Side-chain swaps in a nanobody against the decarboxylase NovR

A protein surface that mixes acidic and basic side chains with small nonpolar patches is awkward to bind. Water already serves its polar groups well, so a partner has to replace whatever hydration it strips away while also fitting the shape of helices and loops. That is the problem at this site on the decarboxylase NovR from Gammaproteobacteria, and the binder is a nanobody of 116 residues. All structures and binding effects described here are computed, not measured.

The target sequence is: MSDTIQQDANNMAIGAGKFNIPMPPTFTDKFAQRQYEKQRLAAGFRAFALHQFDEGLAGHITLRDCIEPDTFWVNPLGIHFSMIKASDLVRIDHKGNIIDGAHAVNNAAFAIHSRVHMARPDVNAVAHAHTKYGRAFSALGELLKPISQDACMFYENHGLFETFTGVVAHKDEGDMIAQALGEHSAVILQNHGLITVGSSVDAAVANFILMDSCCQSQLLAQAAGPLTLIGHDTALKTKAANGSDLVTWGNFQPLYSMLHASDPSFLA

The starting nanobody is: QLQLVESGGGLVQAGGSMRLSCAASGTSDPLSMGWHRQAPGKQRELVARIANEIILLDDSVKGRFTISRDNTKNTVYLQMNSLKVEDTAVYYCAALVKVGDFQRYWGQGTQVTVSS

In silico complex, binder last:
């Protein structure tokens, strides 16, 4: 692990020599870690707003609490993603009961995220939204293909949940989604949208933005003509080089820096 | 510092049954334990995993394979029934622990060969 982290950081310093690239922080104080992670969750919602992944009440990002890991931070009802601050976040248990926070939450949607978190102890963040391209692509009933370097991140690293019931929003559906997710970083919910996961909010959100972009690219390419696919071995090598959780965390940092410079109010 | 010791592989006729076991030893209790398999020329794929009482099973083995875990011994079992030639693979035990970061540990693998 340590050698892999150093190797990834060194790879990111190409061209300009070694410079001070941000690395994920480590904490000995779990309360400082909680505050940091809540601030990153708020930034994640600001990133969703920037990308217009903010339609209605449907979008959610959940973050496992580092002190009480059977509880999760979630967005409040009634506050637009562009307005969310760390102090607005609500902590809920796996049944959706509010443990901490002043705002109402969407309990039904959380039930699915809870089952994903439970099935994947390595997943600290789960991101979901009904995006224009995610919804459109999800209606095709197929997986993303390795049509670009970006799409290789999902090559043999995402699933398809084919059962749309409309009326079954229980832990059984969450378990079925967790099954389709498997050990992957993402799952397409047929006729619904996208879910991405990560060991950090940064990684889960970076995956989500990239996956939505891949949905758009594939839809456009398919409309223009036959696809030329990247070969199996090349797709796997590209994923291995660019798709680690550390690299995915790193991919969020330029966006985070822009959000922070633009409006740091999410930190409060 | 986790070691995984697999047992139970071998040769079996199609339609037969086999049980794999994997014992975890070390300083940390695994967050999840399970089985992956790798057929010749294919990627290693998830077969079954159990975490927090939630079982993930690959669709190709639903109804035929059962996973269970003895938490007191940190041992996971894979009961494989109605075996098919397509189940032929090296089966790897896998465990997830948190030692600072999340770390996945693998067993050395055990060959399962299903003959027609």
């Amino acid at each position: 692990m340590s050698d892999t982290i150093q190797q990834d950081a060194n790879n990111m310093a190409i061209g300009a020599g070694k410079f001070n690239i941000p690395m994920p922080p480590t904490f000995t104080d779990k309360f400082a870690q909680r505050q940091y992670e809540k601030q990153r969750l708020a930034a994640g919602f600001r990133a969703f707003a920037l990308h217009q992944f903010d339609e209605g009440l449907a979008g959610h990002i959940t973050l496992r609490d580092c002190i009480e890991p059977d509880t999760f931070w979630v967005n409040p009802l009634g506050i637009h993603f562009s307005m969310i601050k760390a102090s607005d976040l609500v902590r809920i248990d796996h049944k959706g009961n509010i443990i901490d926070g002043a705002h109402a939450v969407n309990n039904a949607a959380f039930a699915i995220h809870s089952r994903v978190h439970m099935a994947r102890p390595d997943v600290n963040a789960v991101a979901h939204a009904h995006t224009k391209y995610g919804r459109a692509f999800s209606a095709l009933g197929e997986l993303l293909k390795p049509i670009s370097q970006d799409a290789c991140m999902f090559y043999e690293n995402h699933g398809l949940f084919e059962t749309f019931t409309g009326v079954v929003a229980h832990k059984d559906e969450g378990d079925m989604i967790a099954q389709a997710l498997g050990e992957h970083s993402a799952v397409i919910l047929q006729n619904h949208g996208l879910i991405t996961v990560g060991s950090s909010v940064d990684a889960a959100v970076a995956n989500f933005i990239l996956m939505d972009s891949c949905c758009q690219s594939q839809l456009l390419a398919q409309a223009a003509g036959p696809l030329t696919l990247i070969g199996h071995d090349t797709a796997l090598k590209t994923k291995a080089a660019n798709g680690s959780d550390l690299v995915t965390w790193g991919n969020f940092q330029p966006l985070y820096s822009m959000l922070h410079a633009s409006d740091p109010s999410f930190l409060a | 510092q986790l070691q995984l010791v697999e047992s139970g592989g071998g040769l079996v006729q199609a339609g037969g049954s086999m049980r794999l076991s994997c014992a975890a030893s070390g300083t940390s209790d695994p967050l999840s334990m399970g089985w992956h398999r790798q057929a010749p020329g294919k990627q290693r794929e998830l077969v079954a995993r159990i975490a927090n009482e939630i079982i993930l099973l690959d669709d190709s083995v639903k109804g035929r394979f059962t996973i269970s875990r003895d938490n007191t011994k940190n041992t996971v079992y894979l009961q494989m029934n109605s075996l098919k030639v397509e189940d032929t693979a090296v089966y790897y035990c896998a465990a997830l622990v948190k030692v600072g970061d999340f770390q996945r540990y693998w067993g050395q693998g055990t060959q399962v060969t299903v003959s027609s």

Numbering is sequential along each chain and follows no antibody scheme. Each variant is made from the best design so far, the incumbent, and compared with it.

R104K likely favors complex formation. The starting nanobody has no reliably modelled position on the target, whereas this variant settles into one, with K104 in CDR3 forming a salt bridge to target E183. Both side chains are positive, so the gain presumably comes from geometry, with lysine's compact ammonium group fitting better than arginine's broad guanidinium. The R104K variant becomes the incumbent.

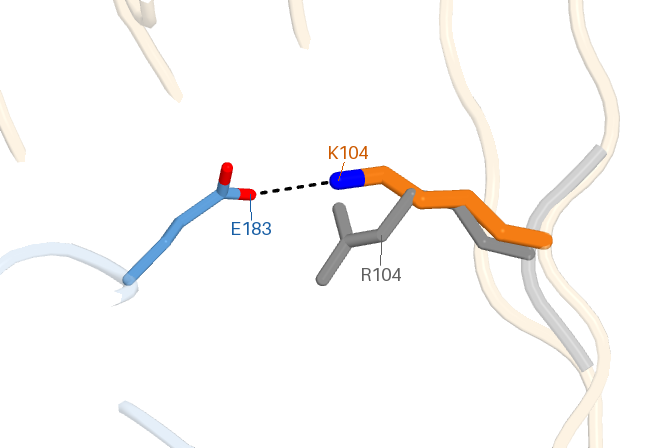
R104K is shown beside target E183, with the old side chain in gray, the new one in orange and the target in blue. These views use one predicted model apiece and draw its polar contacts as dashes; only those that persist from model to model count as bonds in the text.

For binding to the target, L56P+L57Q is predicted to be very harmful. In the incumbent's CDR2, L56 rests against target A178 and G182, and the backbone of L57 hydrogen-bonds to target Q179. The variant cannot be placed with confidence. Proline would remove much of the leucine's packing surface and constrain the backbone next to that hydrogen bond, though the glutamine may share the blame. Neither swap is kept.

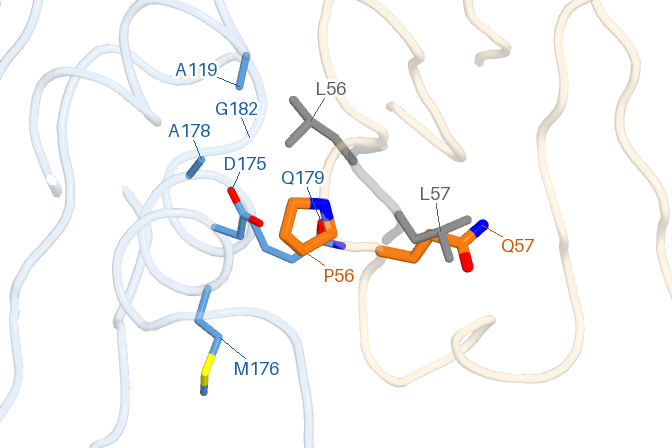
L56P+L57Q is laid onto the incumbent's pose, near target A178, Q179 and G182.

R49H+L57S greatly weakens predicted binding to the target. R49 in CDR2 lies along target E183, forms a salt bridge with it and hydrogen-bonds to the backbone of target A119, although it also sits near the like charge of target R120. With both swaps, no convincing complex emerges. Histidine is shorter and mostly neutral, and serine might loosen the backbone that meets target Q179, but the two effects cannot be separated. The incumbent stands.

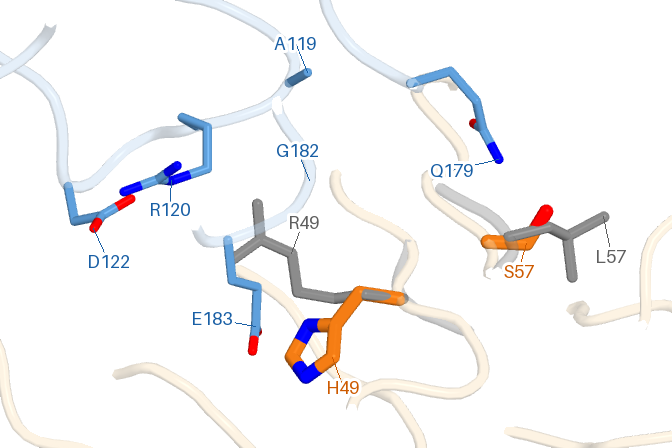
R49H+L57S is overlaid on the incumbent's pose, with target A119, R120, Q179 and E183.

Computed for R49N+F102R: much tighter binding to the target. N49 gives up the arginine's interactions and makes no lasting contact, so those interactions are dispensable in this setting. In CDR3, F102 lies against target P121 and D122, while its replacement R102 contacts target D122 and reaches target D245 to form a salt bridge. Nearby, binder V99 now meets target R64 and P69, and binder G100 gains a backbone-to-backbone hydrogen bond with target P121. Binder L56 loses its contact with target A178.

An arginine plausibly suits the two aspartates better than a phenyl ring does, even with target R120 close by, and removing R49 may relieve its own repulsion with R120. Neither swap is tested alone, so the credit belongs to the pair, which joins R104K in the incumbent.

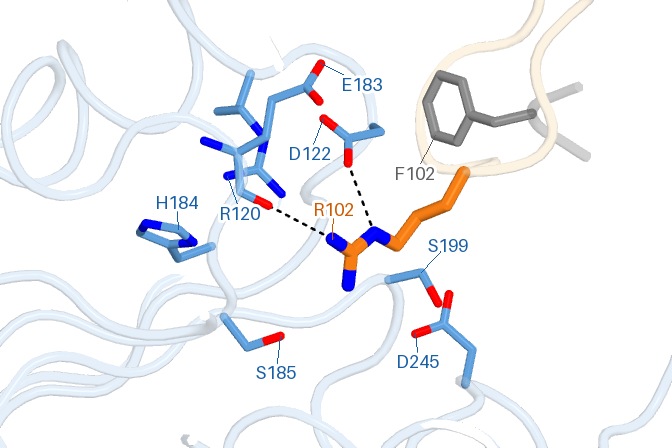
F102R is shown with the old binder laid onto the new pose, among target R120, D122, S185 and D245.

In the L57T variant, predicted recognition of the target is essentially intact. Threonine keeps the hydrogen bond to target Q179, as one might expect of a bond made by the binder's backbone. Binder I55 adds a backbone hydrogen bond to the same glutamine and binder L56 picks up target A119 and A178, while binder R102 loses its packing against target D122. These shifts bring no clear net gain, and the incumbent keeps L57.

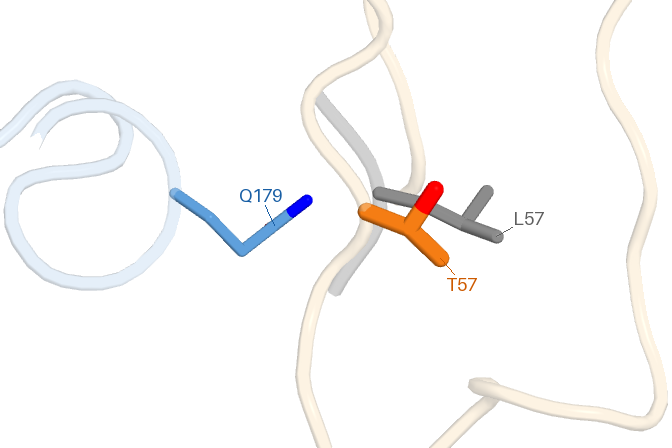
L57T is shown next to target Q179.

R102W likely disfavors complex formation, and strongly. Tryptophan cannot reproduce the arginine's salt bridge to target D245, and the variant has no dependable binding position. Taken with the earlier phenylalanine, this single swap suggests that the acidic patch prefers a long, positive side chain to an aromatic one. R102 stays.

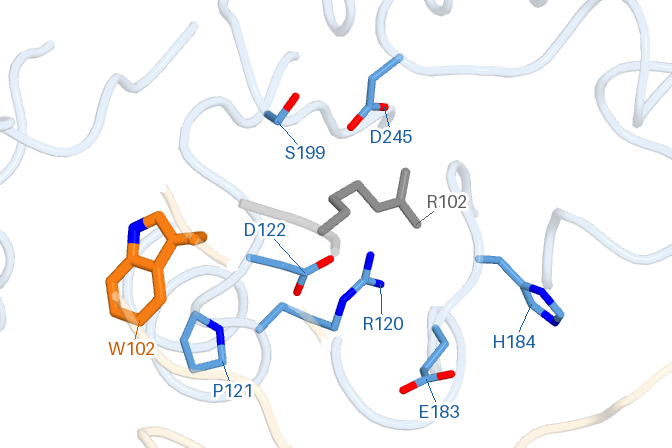
R102W is laid onto the incumbent's pose, with target R120, P121, D122 and D245.

For binding to the target, N52W+D101N is expected to be severely harmful. N52 in CDR2 sits against target M118 and hydrogen-bonds to its backbone, whereas D101 in CDR3 only grazes target D122. The variant yields no trustworthy complex. Replacing a small hydrogen-bonding amide with a bulky indole seems the likelier cause, but D101 could matter to the shape of its own loop. Both swaps are dropped.

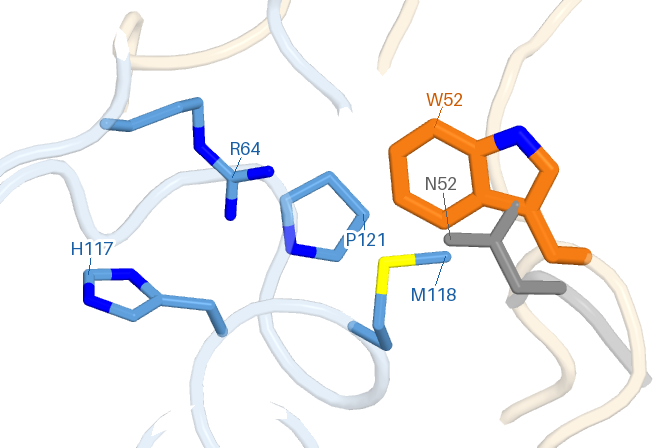
N52W is shown with target R64, H117, M118 and P121.

L96K sharply weakens modelled binding to the target. L96 in CDR3 packs against target P121 and D122. The lysine stays in touch with D122 and forms salt bridges with it and with target E183, but it loses the proline contact and comes close to target R120. Probably the new ion pairs do not repay the lost nonpolar packing, the repulsion and the cost of taking a charge out of water. The incumbent retains L96.

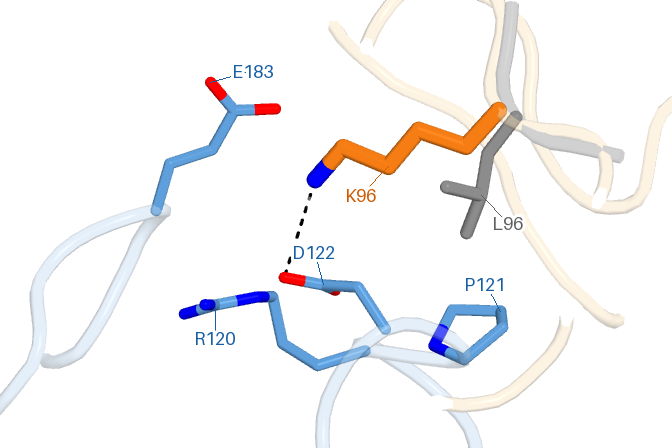
L96K is shown among target R120, P121, D122 and E183.

Computed for D58W+G100D: much weaker binding to the target. D58 in CDR2 only brushes target Q179, and W58 finds no steady partner. D100 gains a salt bridge to target K30, but the glycine's backbone hydrogen bond to target P121 is gone. Binder V99 moves from target R64 and P69 to P121, and binder R102 no longer packs against target D122. This suggests that a side chain at position 100 disturbs the seating of CDR3, although W58 may contribute. The incumbent is unchanged.

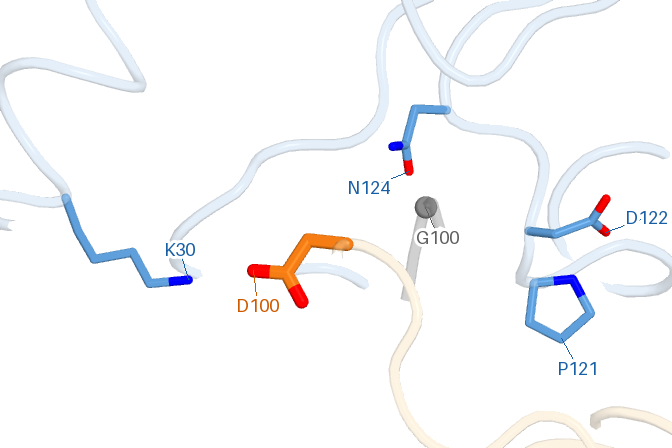
G100D is shown with target K30, P121, D122 and N124.

In the V99W variant, predicted recognition of the target is better. The tryptophan in CDR3 keeps the valine's contacts with target R64 and P69 and extends to target P121, which S32 in CDR1 now touches as well. A flat indole generally packs well against proline rings and arginine side chains, and here it appears to enlarge an existing contact without displacing anything. V99W is carried forward.

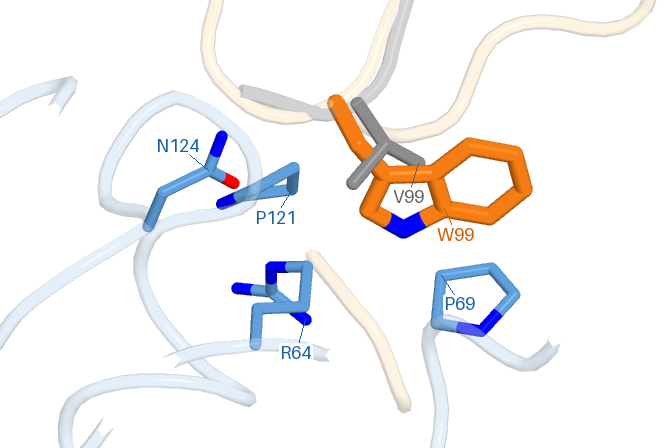
V99W is shown beside target R64, P69, P121 and N124.

A51L likely disfavors complex formation by a wide margin. The methyl group of A51 in CDR2 lies against target P121, and with leucine there the nanobody has no well-defined position. Both residues are nonpolar, so the simplest inference is that there is too little room for the larger one. Alanine stays.

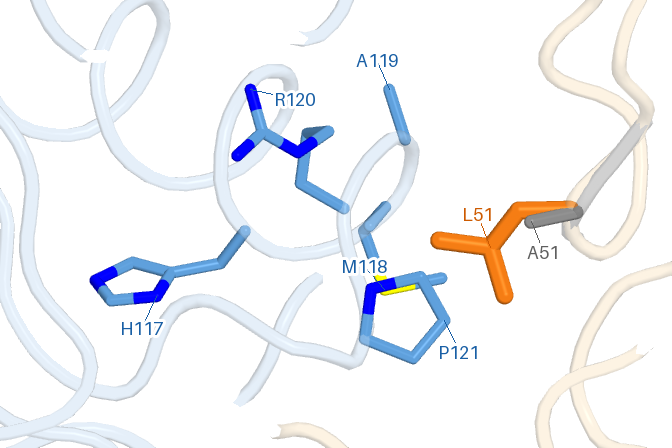
A51L is overlaid on the incumbent's pose, along target H117, M118, A119, R120 and P121.

For binding to the target, G100R is predicted to be highly damaging. In the incumbent, the backbone of G100 hydrogen-bonds to target N124 and to the backbone of target P121. The arginine variant gives no reliable complex. Variants with either charge here have now fared badly, which points to a need for glycine's small size or backbone freedom. G100 is retained.

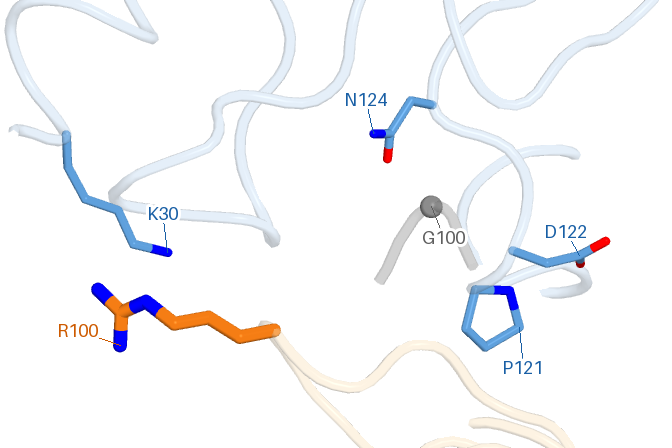
G100R is laid onto the incumbent's pose, near target K30, P121, D122 and N124.

L31G greatly weakens computed binding to the target. L31 in CDR1 is another of the residues gathered around target P121, and without its side chain the nanobody cannot be placed reliably. Glycine removes nonpolar surface and may also loosen the loop, and either effect could account for the loss. The incumbent keeps its leucine.

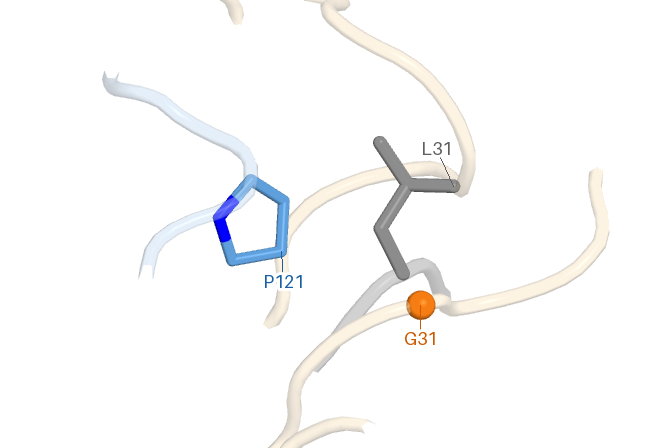
L31G is shown next to target P121.

Computed for S32D+L96V: far weaker binding to the target. In the incumbent, S32 touches target P121 and L96 leans on target D122, while the variant has no convincing bound arrangement. Aspartate would bring a negative charge against the proline and near the acidic D122, and valine would shorten the reach of position 96. Either could be responsible, and neither is adopted.

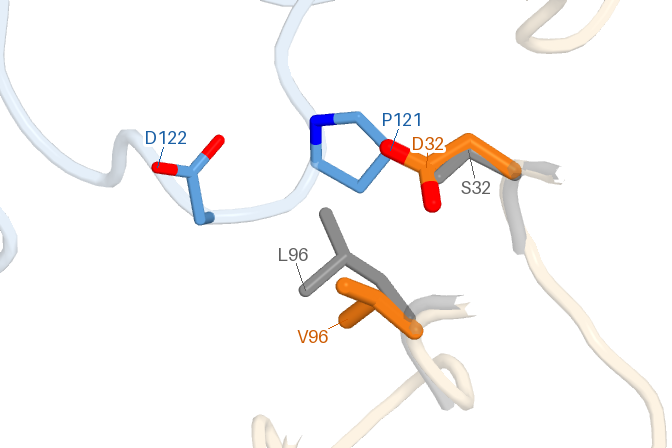
S32D+L96V is overlaid on the incumbent's pose, with target P121 and D122.

The best design overall is R49N+V99W+F102R+R104K, which has a confidently modelled interface and is predicted to bind far better than the start. Its sequence is: QLQLVESGGGLVQAGGSMRLSCAASGTSDPLSMGWHRQAPGKQRELVANIANEIILLDDSVKGRFTISRDNTKNTVYLQMNSLKVEDTAVYYCAALVKWGDRQKYWGQGTQVTVSS

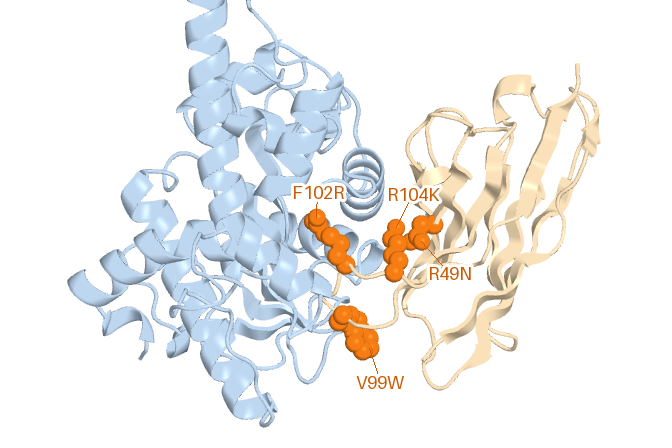
The whole final complex is shown with the target in pale blue, the binder in pale orange and the side chains that differ from the start as orange spheres.

The predictions favor a binder that closes snugly around target P121 and D122. That means nonpolar leucines at binder positions 31 and 96, small residues at 32 and 51, a broad aromatic at 99 that also covers target R64 and P69, and glycine at 100 for backbone hydrogen bonding. They favor positive charge at particular spots, with R102 reaching target D245 and S185, and K104 pairing with target E183, which the binder's framework residues H36 and L46 also contact. CDR2 supplies the rest, with N52 bonding to the backbone of target M118, I54 against target R115, M118 and A119, L56 against target A178 and G182, and the backbone at 57 bonding to target Q179. Leucine and threonine both serve at 57, and position 49 need not touch the target.

The predictions disfavor bulk at binder position 51, a charged side chain in place of G100, loss of the side chain at 31, tryptophan at 102 and lysine at 96. Proline at 56, tryptophan at 52 and aspartate at 32 are also suspect, though each appears only in a paired swap. On this surface, a new salt bridge is expected to help only where the close packing and backbone hydrogen bonds around target P121 survive it.